# Designing a minibinder against a DUF1499 domain

This site poses a mixed chemical problem: aromatic and other greasy side chains sit beside lysines and arginines, largely on loops, so a binder has to cover hydrophobic surface while accommodating positive charge. The target is a DUF1499 domain-containing protein from a marine sediment metagenome, and the binder is an 81-residue helical miniprotein. All structures and outcomes here are computed predictions, untested by experiment.

Target: MKYNTTLKEAKLKILDIIKSLKRTIIINETENYIHAEVRTRTFKFVDDVEFYFDDTEKIIHFRSAARVGWSDMGVNRKRMKNIRKLYLM

Starting binder: QSAREFLVQALEKRSPKDASRMREILSKLSSDESIFRALEAAMERAERLLAEEDIPDNEELFDEIFLNFLEQAAAEEARRQ

This is the structural model for those sequences.
Amino acid sequence: MKYNTTLKEAKLKILDIIKSLKRTIIINETENYIHAEVRTRTFKFVDDVEFYFDDTEKIIHFRSAARVGWSDMGVNRKRMKNIRKLYLM
Amino acid sequence: QSAREFLVQALEKRSPKDASRMREILSKLSSDESIFRALEAAMERAERLLAEEDIPDNEELFDEIFLNFLEQAAAEEARRQ
């Protein structure tokens, strides 16, 4: 995802999106990095959601993955699409 | 074997009844790939219904909706076997 703002503004926008998501807890936050955990529905598996901010290229690298690779039932892919959609609004 | 038992075991601690129901539903499927397709379809349909019908986000209600769709999706997959 590209951004055209300051790193701080882009990061605050991502934090606002994350805080709006159900079953999501922010684990760690640095100047250019956010790590959140998401508990899946029904089975309660923990997925990791990570954002890396490259302020030189103005790119947000986004990763969403289950700790058990097949356990997410497509939820991680859908989550990535939804976050991208919310960010571009 | 392992996908079915792993998922049933994950649900067993929360709801032995729902775990038993899911085991029976998934017993109709012969491959992990068909199980994953059924699970993904059921989860997608359940999430869509919750959003479209403005249903309160209650975990027990969601799990009931999910298992109903899983039964349908598993039947669809079984017909392809």
């Amino acid at each position: 995802m590209k951004y055209n703002t300051t790193l701080k503004e882009a990061k605050l926008k991502i934090l606002d999106i994350i805080k709006s998501l159900k079953r999501t807890i922010i684990i760690n936050e640095t100047e250019n990095y956010i790590h959140a955990e998401v508990r899946t529905r029904t089975f309660k598996f923990v997925d990791d959601v990570e954002f890396y901010f490259d302020d030189t290229e103005k790119i947000i690298h986004f990763r969403s993955a289950a700790r058990v690779g097949w356990s997410d039932m497509g939820v991680n892919r859908k989550r990535m699409k939804n976050i991208r959609k919310l960010y571009l609004m | 074997q392992s996908a079915r038992e792993f998922l049933v075991q994950a649900l067993e601690k929360r709801s032995p009844k729902d775990a038993s129901r899911m085991r029976e539903i998934l017993s109709k499927l012969s491959s992990d790939e068909s199980i994953f397709r059924a699970l993904e379809a059921a989860m997608e349909r359940a999430e869509r219904l919750l959003a479209e019908e403005d249903i309160p986000d209650n975990e027990e209600l969601f799990d009931e909706i999910f298992l109903n769709f899983l039964e349908q999706a598993a039947a669809e997959e079984a017909r392809r076997q």

Binder helix 1 initially lies against target F43, F45 and W70, helix 3 crosses M73 and R41, and the following loop and helix 4 meet K22 and R41 through K44. Each mutant is built on, and compared with, the best design so far.

## The aromatic patch and its rim

The first mutant is A10V+R14A+D57A. The predicted verdict: strongly destabilizing for binding. In the starting binder, A10 rests on target F45, R14 hydrogen-bonds to the T42 backbone, and D57 forms salt bridges with K22 and R41. No reliable complex emerges, perhaps because the alanines strip away polar anchors while valine crowds F45.

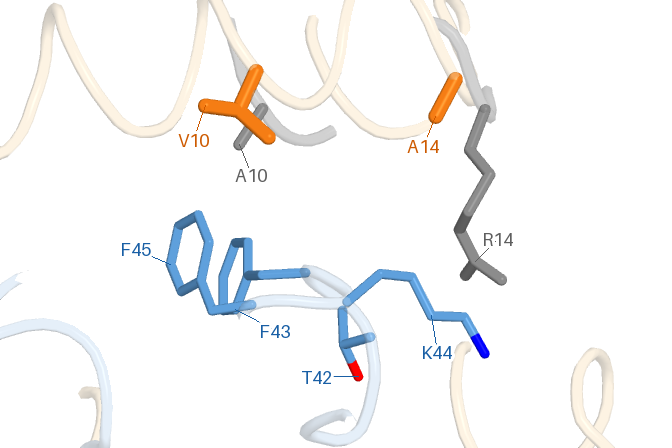
R14A and A10V overlaid on the earlier pose near target T42 through F45, with old side chains gray, new ones orange and target residues blue. The close-ups each come from a single predicted structure, whose polar contacts are dashed; the discussion ignores those that don't recur across predictions.

Let's talk about L7Y+F36Y+M43Y. It is predicted to help binding, and all three changes carry forward. Binder Y7 keeps leucine's packing on target F43 and F45, loses W70 and hydrogen-bonds to the S71 backbone. Position 36 moves from W70 to S71. Y43 retains methionine's contacts with R41 and M73, adding V75 and a hydrogen bond to the R41 backbone. Tyrosine plausibly suits these loops because its ring covers greasy surface while its hydroxyl reaches exposed backbone.

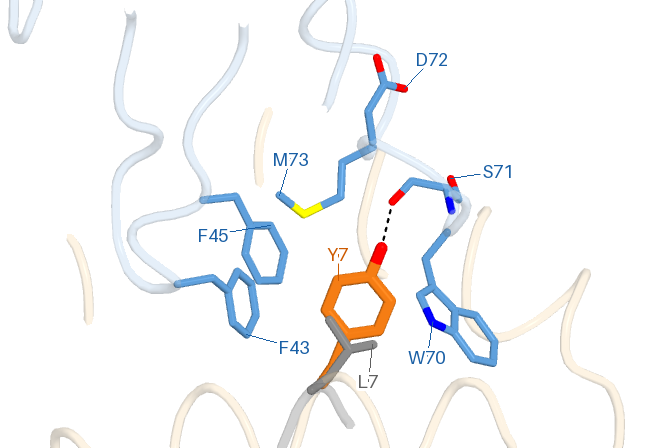
L7Y beside target F43, F45, W70 and S71.

According to the prediction, Y36F+E44M+F62M+F66Q makes the binder much worse at holding the target. The model cannot place it with confidence. Binder F62 had covered target R41, and F66 had covered T42 and F43, so losing those rings is a likely cause. Disturbing Y36 against target S71, or E44 against K78, may contribute.

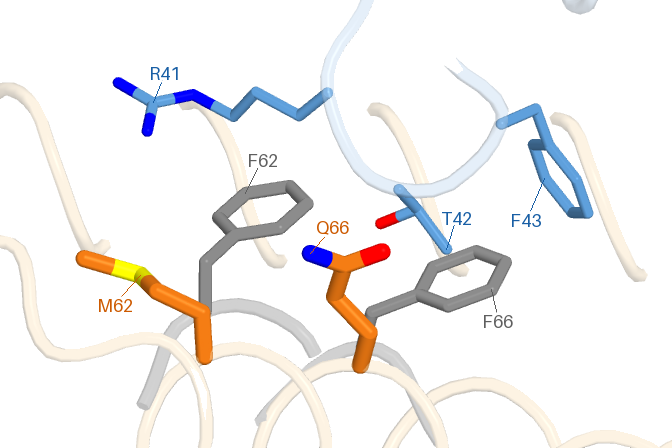
F66Q and F62M on the earlier pose, near target R41, T42 and F43.

Relative to the best design so far, Y7L+R14K+Y36L+Y43I seems to strongly disfavor the modelled complex. No dependable pose remains. Aliphatic side chains cannot reproduce the tyrosines' hydrogen bonds to the target S71 and R41 backbones, and lysine keeps a positive charge where binder R14 lay against target K44.

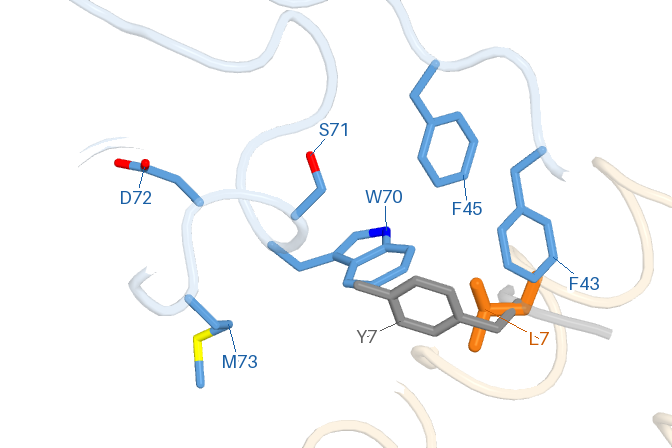
Y7L near target F43, F45 and S71.

Consider A3K+Y7W+R14L+E40M. Predicted affinity drops sharply, and the binding mode becomes uncertain. Tryptophan may be too bulky for Y7's place against target F43 and F45, and lysine is much longer than the alanine that grazed W70. Methionine cannot keep binder E40's salt bridge to target R77, while R14L alters the side chain touching K44.

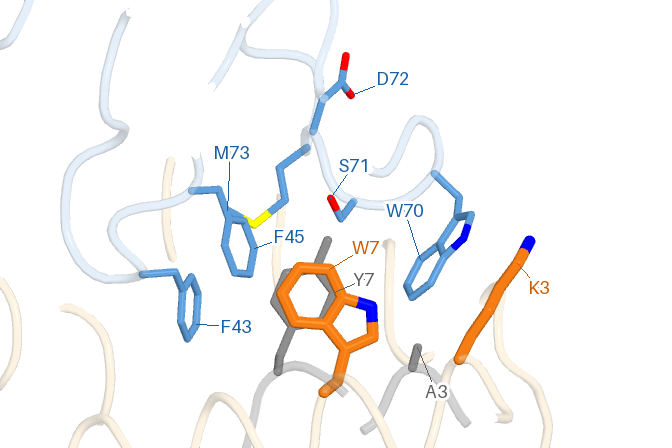
Y7W and A3K near target F43, F45 and W70.

Next is Y7L+Y36L+Y43I. The computed verdict: heavily destabilizing, with no trustworthy pose. This repeats the earlier tyrosine replacements while leaving binder R14 alone, so R14K is not needed for that loss. The tyrosines matter as a group, although the starting binder docks with L7, which points some suspicion at positions 36 and 43.

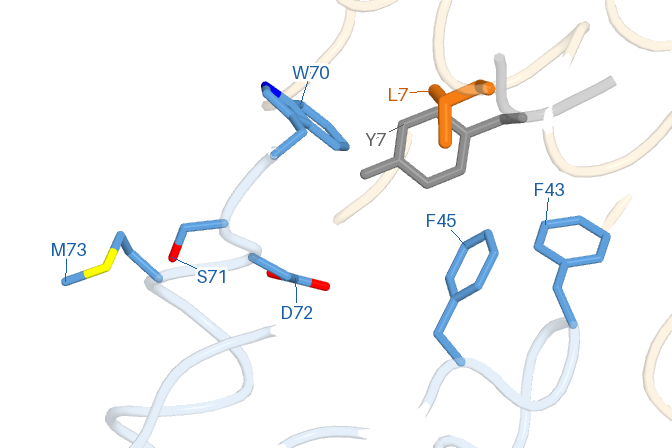
Y7L facing target F43, F45, W70 and S71.

## The loop from W70 to G74

Now take A3G+E40H+F62M. It is expected to hurt binding badly, and the model settles on no clear arrangement. Binder E40 had packed on target M73 and G74 and paired with R77, a charge pairing that histidine cannot supply. Glycine may loosen helix 1 near W70, and F62M again takes the ring off R41.

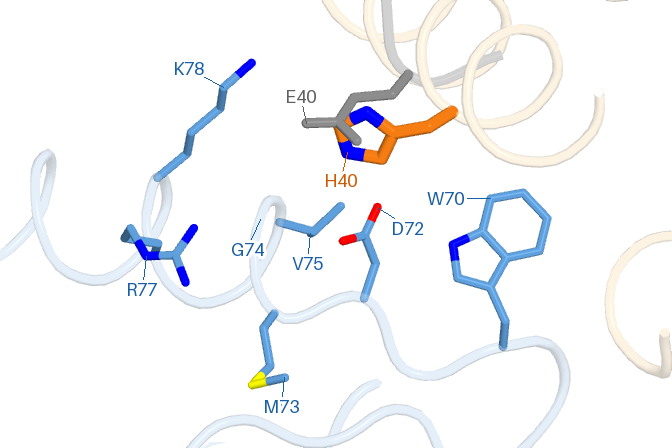
E40H near target M73, G74 and R77.

In the model, A3P+L39V+E40Q makes the binder better at holding the target, so this becomes the best design so far. Binder P3 sits against target W70, which alanine only brushed; proline is often comfortable at a helix start and stacks well on aromatic rings. V39 keeps leucine's contact with M73. Q40 stays on M73 and G74 without the R77 salt bridge, so that bridge appears dispensable. Binder Q1 gains a backbone hydrogen bond to W70, and Y7's hydrogen bond shifts from the S71 backbone to that of W70.

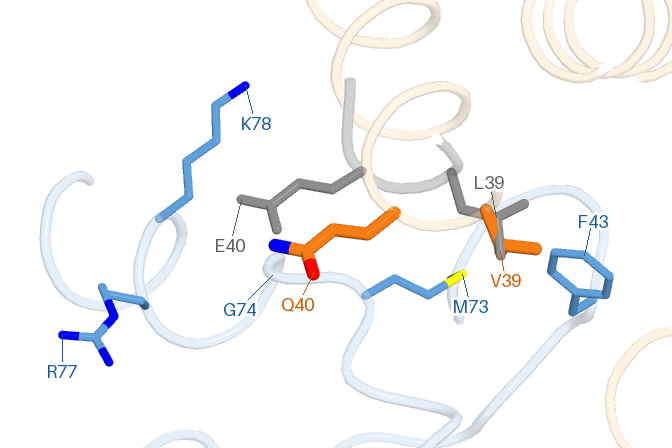
E40Q and L39V beside target F43, M73, G74 and R77.

P3V+F6K+Q40I appears to make the predicted complex far less favorable. Binder V3 still touches target W70, but I40 keeps M73 and loses G74. F6 had spanned F45, V68, W70 and S71, whereas K6 packs only on V68 and hydrogen-bonds to the G69 backbone. Y7 also stops packing on W70 and M73. My inference is that the new polar contacts cannot repay the lost hydrophobic cover.

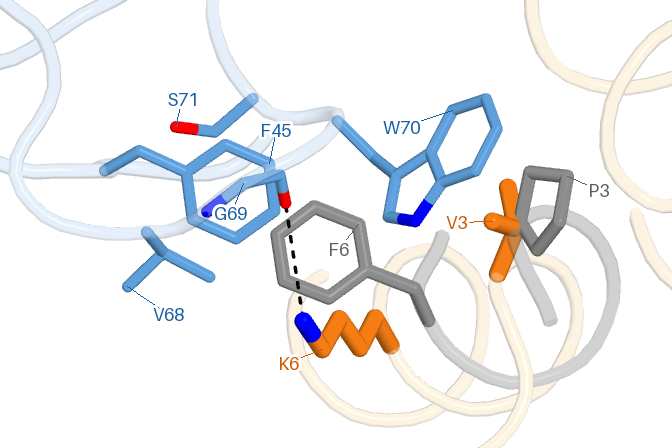
F6K and P3V near target F45, V68, G69 and W70.

## Around F43 and F45

With Y7L+A10V+E33D+F62D, modelled affinity falls steeply and no credible complex forms. Binder Y7 had reached target F43, F45, W70 and M73, a span leucine is unlikely to match. Valine may crowd A10's spot against F43 and F45, and aspartate replaces F62's packing on R41 with a small charged group. E33 had only skimmed W70.

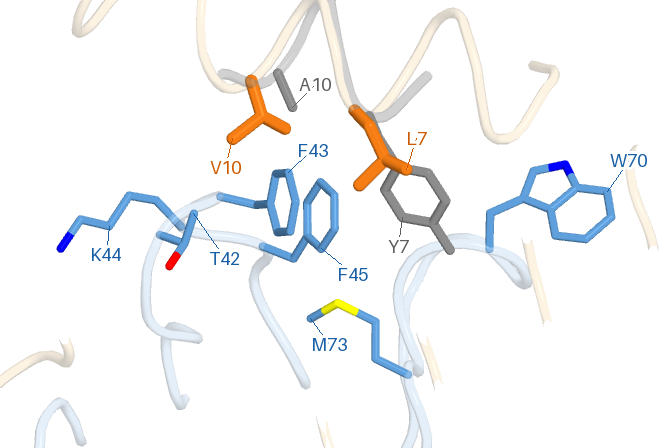
Y7L and A10V on the earlier pose, near target F43, F45, W70 and M73.

For Y7H+L11P+D32Y, the prediction is severe destabilization, without a convincing pose. Histidine offers less reach than binder Y7 toward the target W70 backbone. Proline replaces L11, which touched F43, and probably disrupts helix 1 because it sits mid-helix. D32Y adds bulk where aspartate already met W70.

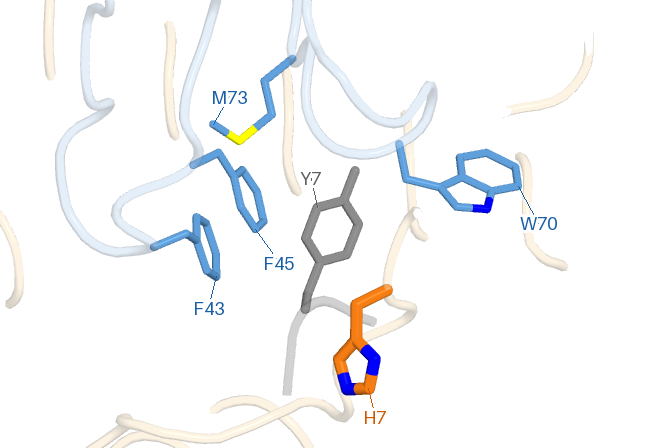
Y7H on the earlier pose, among target F43, F45, W70 and M73.

Let's look at Y7I+E47Q+E59I+F66I. It is predicted to hurt binding greatly, leaving the docking unresolved. Binder Y7 and F66 both lose rings that lay on target F43. E59I removes a salt bridge to K44, and E47Q neutralizes an acid loosely facing R23, R41 and K78. Packing and charge complementarity may both suffer.

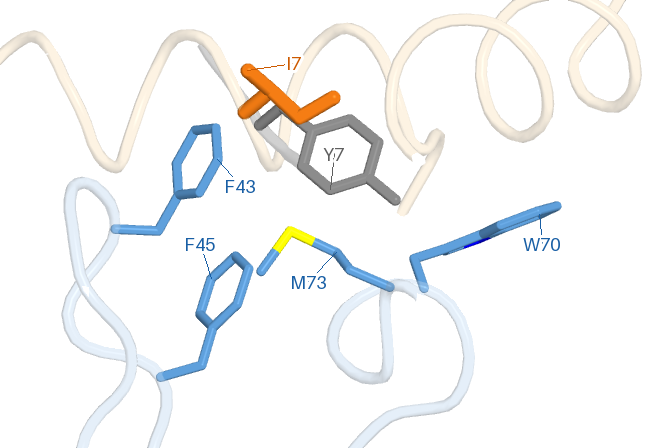
Y7I on the earlier pose, near target F43, F45 and W70.

## The basic edge and neighboring helix 1 contacts

The model rates E33I+Y43I+E47R as far worse at holding the target, and offers no firm pose. Isoleucine cannot make binder Y43's hydrogen bond to the target R41 backbone and may not span R41, M73 and V75. E47R puts positive charge near R23, R41 and K78, where repulsion is plausible. E33 had little contact to lose.

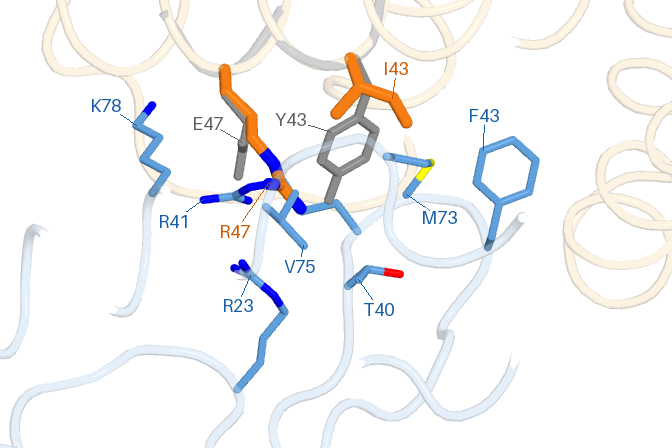
Y43I and E47R on the earlier pose, near target R23, R41, M73 and K78.

L11K+R14V+E47S+D57E seems to weigh heavily against complex formation in the model, which cannot locate the binder reliably. Lysine brings charge to binder L11's place on target F43, valine cannot supply R14's hydrogen bond to the T42 backbone, and serine removes an acid from the basic edge. D57E keeps its charge, but the extra length could misalign the bridges to K22 and R41.

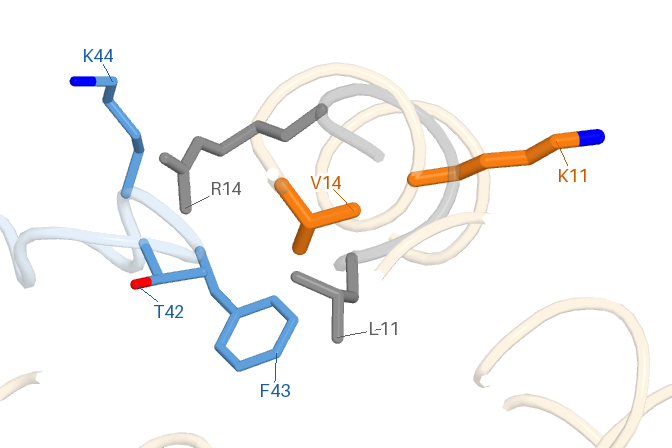
R14V and L11K beside target T42, F43 and K44.

Consider F6L+A10S+E44R. Predicted affinity is about the same, and the changes are not kept. Binder L6 touches the same target residues as phenylalanine (F45, V68, W70 and S71), and S10 fits against F43 and F45 as alanine did. Position 44 remains peripheral, near M73. Position 6 apparently needs no ring, and position 10 accepts another small residue.

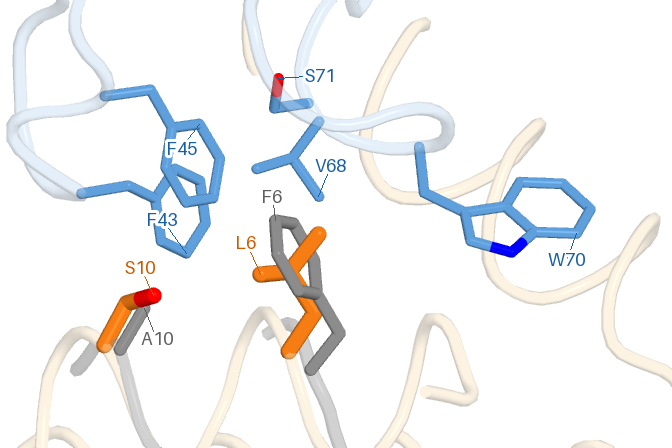
F6L and A10S against target F43, F45, V68 and W70.

Next comes F6M+R14H+L50E+E59D. The predicted verdict: stabilizing, and all four changes are kept. Binder M6 preserves phenylalanine's contacts. H14 retains the hydrogen bond to the target T42 backbone and the packing on K44, without arginine's like charge next to that lysine. E50 forms a salt bridge with R41, which leucine hardly reached, and position 59 switches its bridge from K44 to R41. Binder D57 also gains R23. Better charge matching is a reasonable explanation, though no change is tested alone.

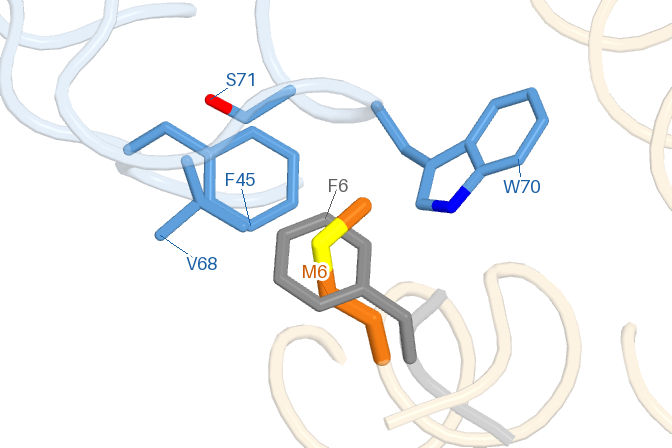
F6M against target F45, V68, W70 and S71.

V39N+Y43V+D57S+D63Y is computed to hurt binding severely, with no well-defined complex. Asparagine puts a polar group where binder V39 met target F43 and M73, and valine is too short to replace Y43 on R41. Serine cannot form D57's bridges to K22, R23 and R41, while tyrosine may disrupt the hydrogen bond that D63 made to T42.

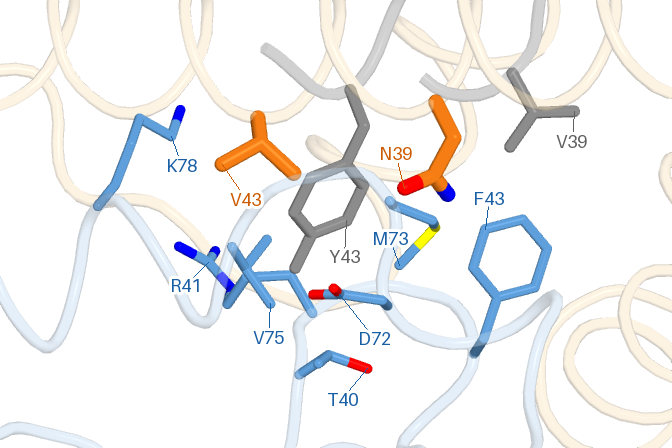
Y43V and V39N on the earlier pose, near target R41, F43, M73 and V75.

According to the prediction, M6Q+E50W+D63H leaves the binder much worse at holding the target. Binder Q6 keeps target F45 and W70 and gains a hydrogen bond to the W70 backbone, but loses V68 and S71. W50 and H63 still touch R41 and T42, respectively, without the former salt bridge and hydrogen bond. The bridges from binder E47 to K78 and D57 to R23 also disappear. Packing alone seems a poor substitute along this charged edge.

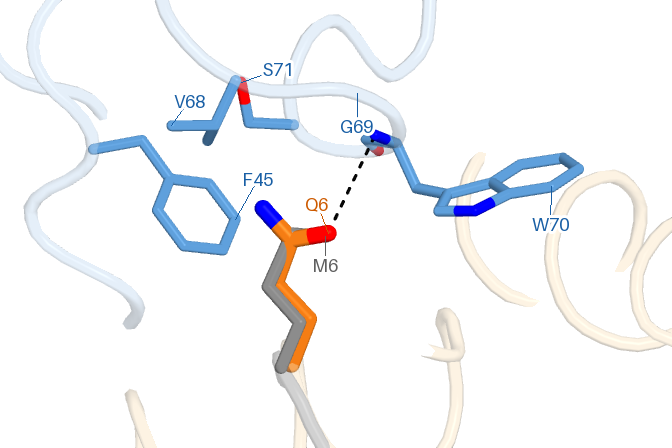
M6Q near target F45, V68, W70 and S71.

## What the target wants

The best design overall combines L7Y+F36Y+M43Y, A3P+L39V+E40Q and F6M+R14H+L50E+E59D. It is predicted to bind far better than the start, with a confidently modelled interface.

Final binder: QSPREMYVQALEKHSPKDASRMREILSKLSSDESIYRAVQAAYERAERLEAEEDIPDNDELFDEIFLNFLEQAAAEEARRQ

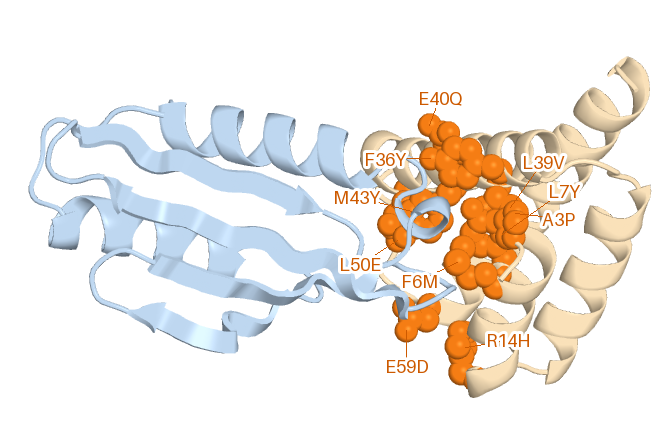
The final complex, with the target pale blue, the binder pale orange and side chains that differ from the start as orange spheres.

Every mutant combines changes, so individual preferences remain inferences. Over target F43, F45, W70 and M73, the predictions favor binder P3, a sizable hydrophobic residue at 6 (M, F or L), a small one at 10 (A or S), Y36 and a nonpolar side chain at 39. They favor tyrosines at 7 and 43, which pack while hydrogen-bonding to target backbone, and phenylalanines at 62 and 66 over R41, T42 and F43.

Along the basic edge, they favor acids at binder 47, 50, 57 and 59, mostly around target R41, with H14 and D63 hydrogen-bonding to T42. Neutral Q40 is sufficient beside M73.

The predictions argue against lysine or glutamine at binder 6, valine at 10, proline within the middle of helix 1, branched aliphatics in place of the tyrosines, and removing or reversing the negative charge that faces R41.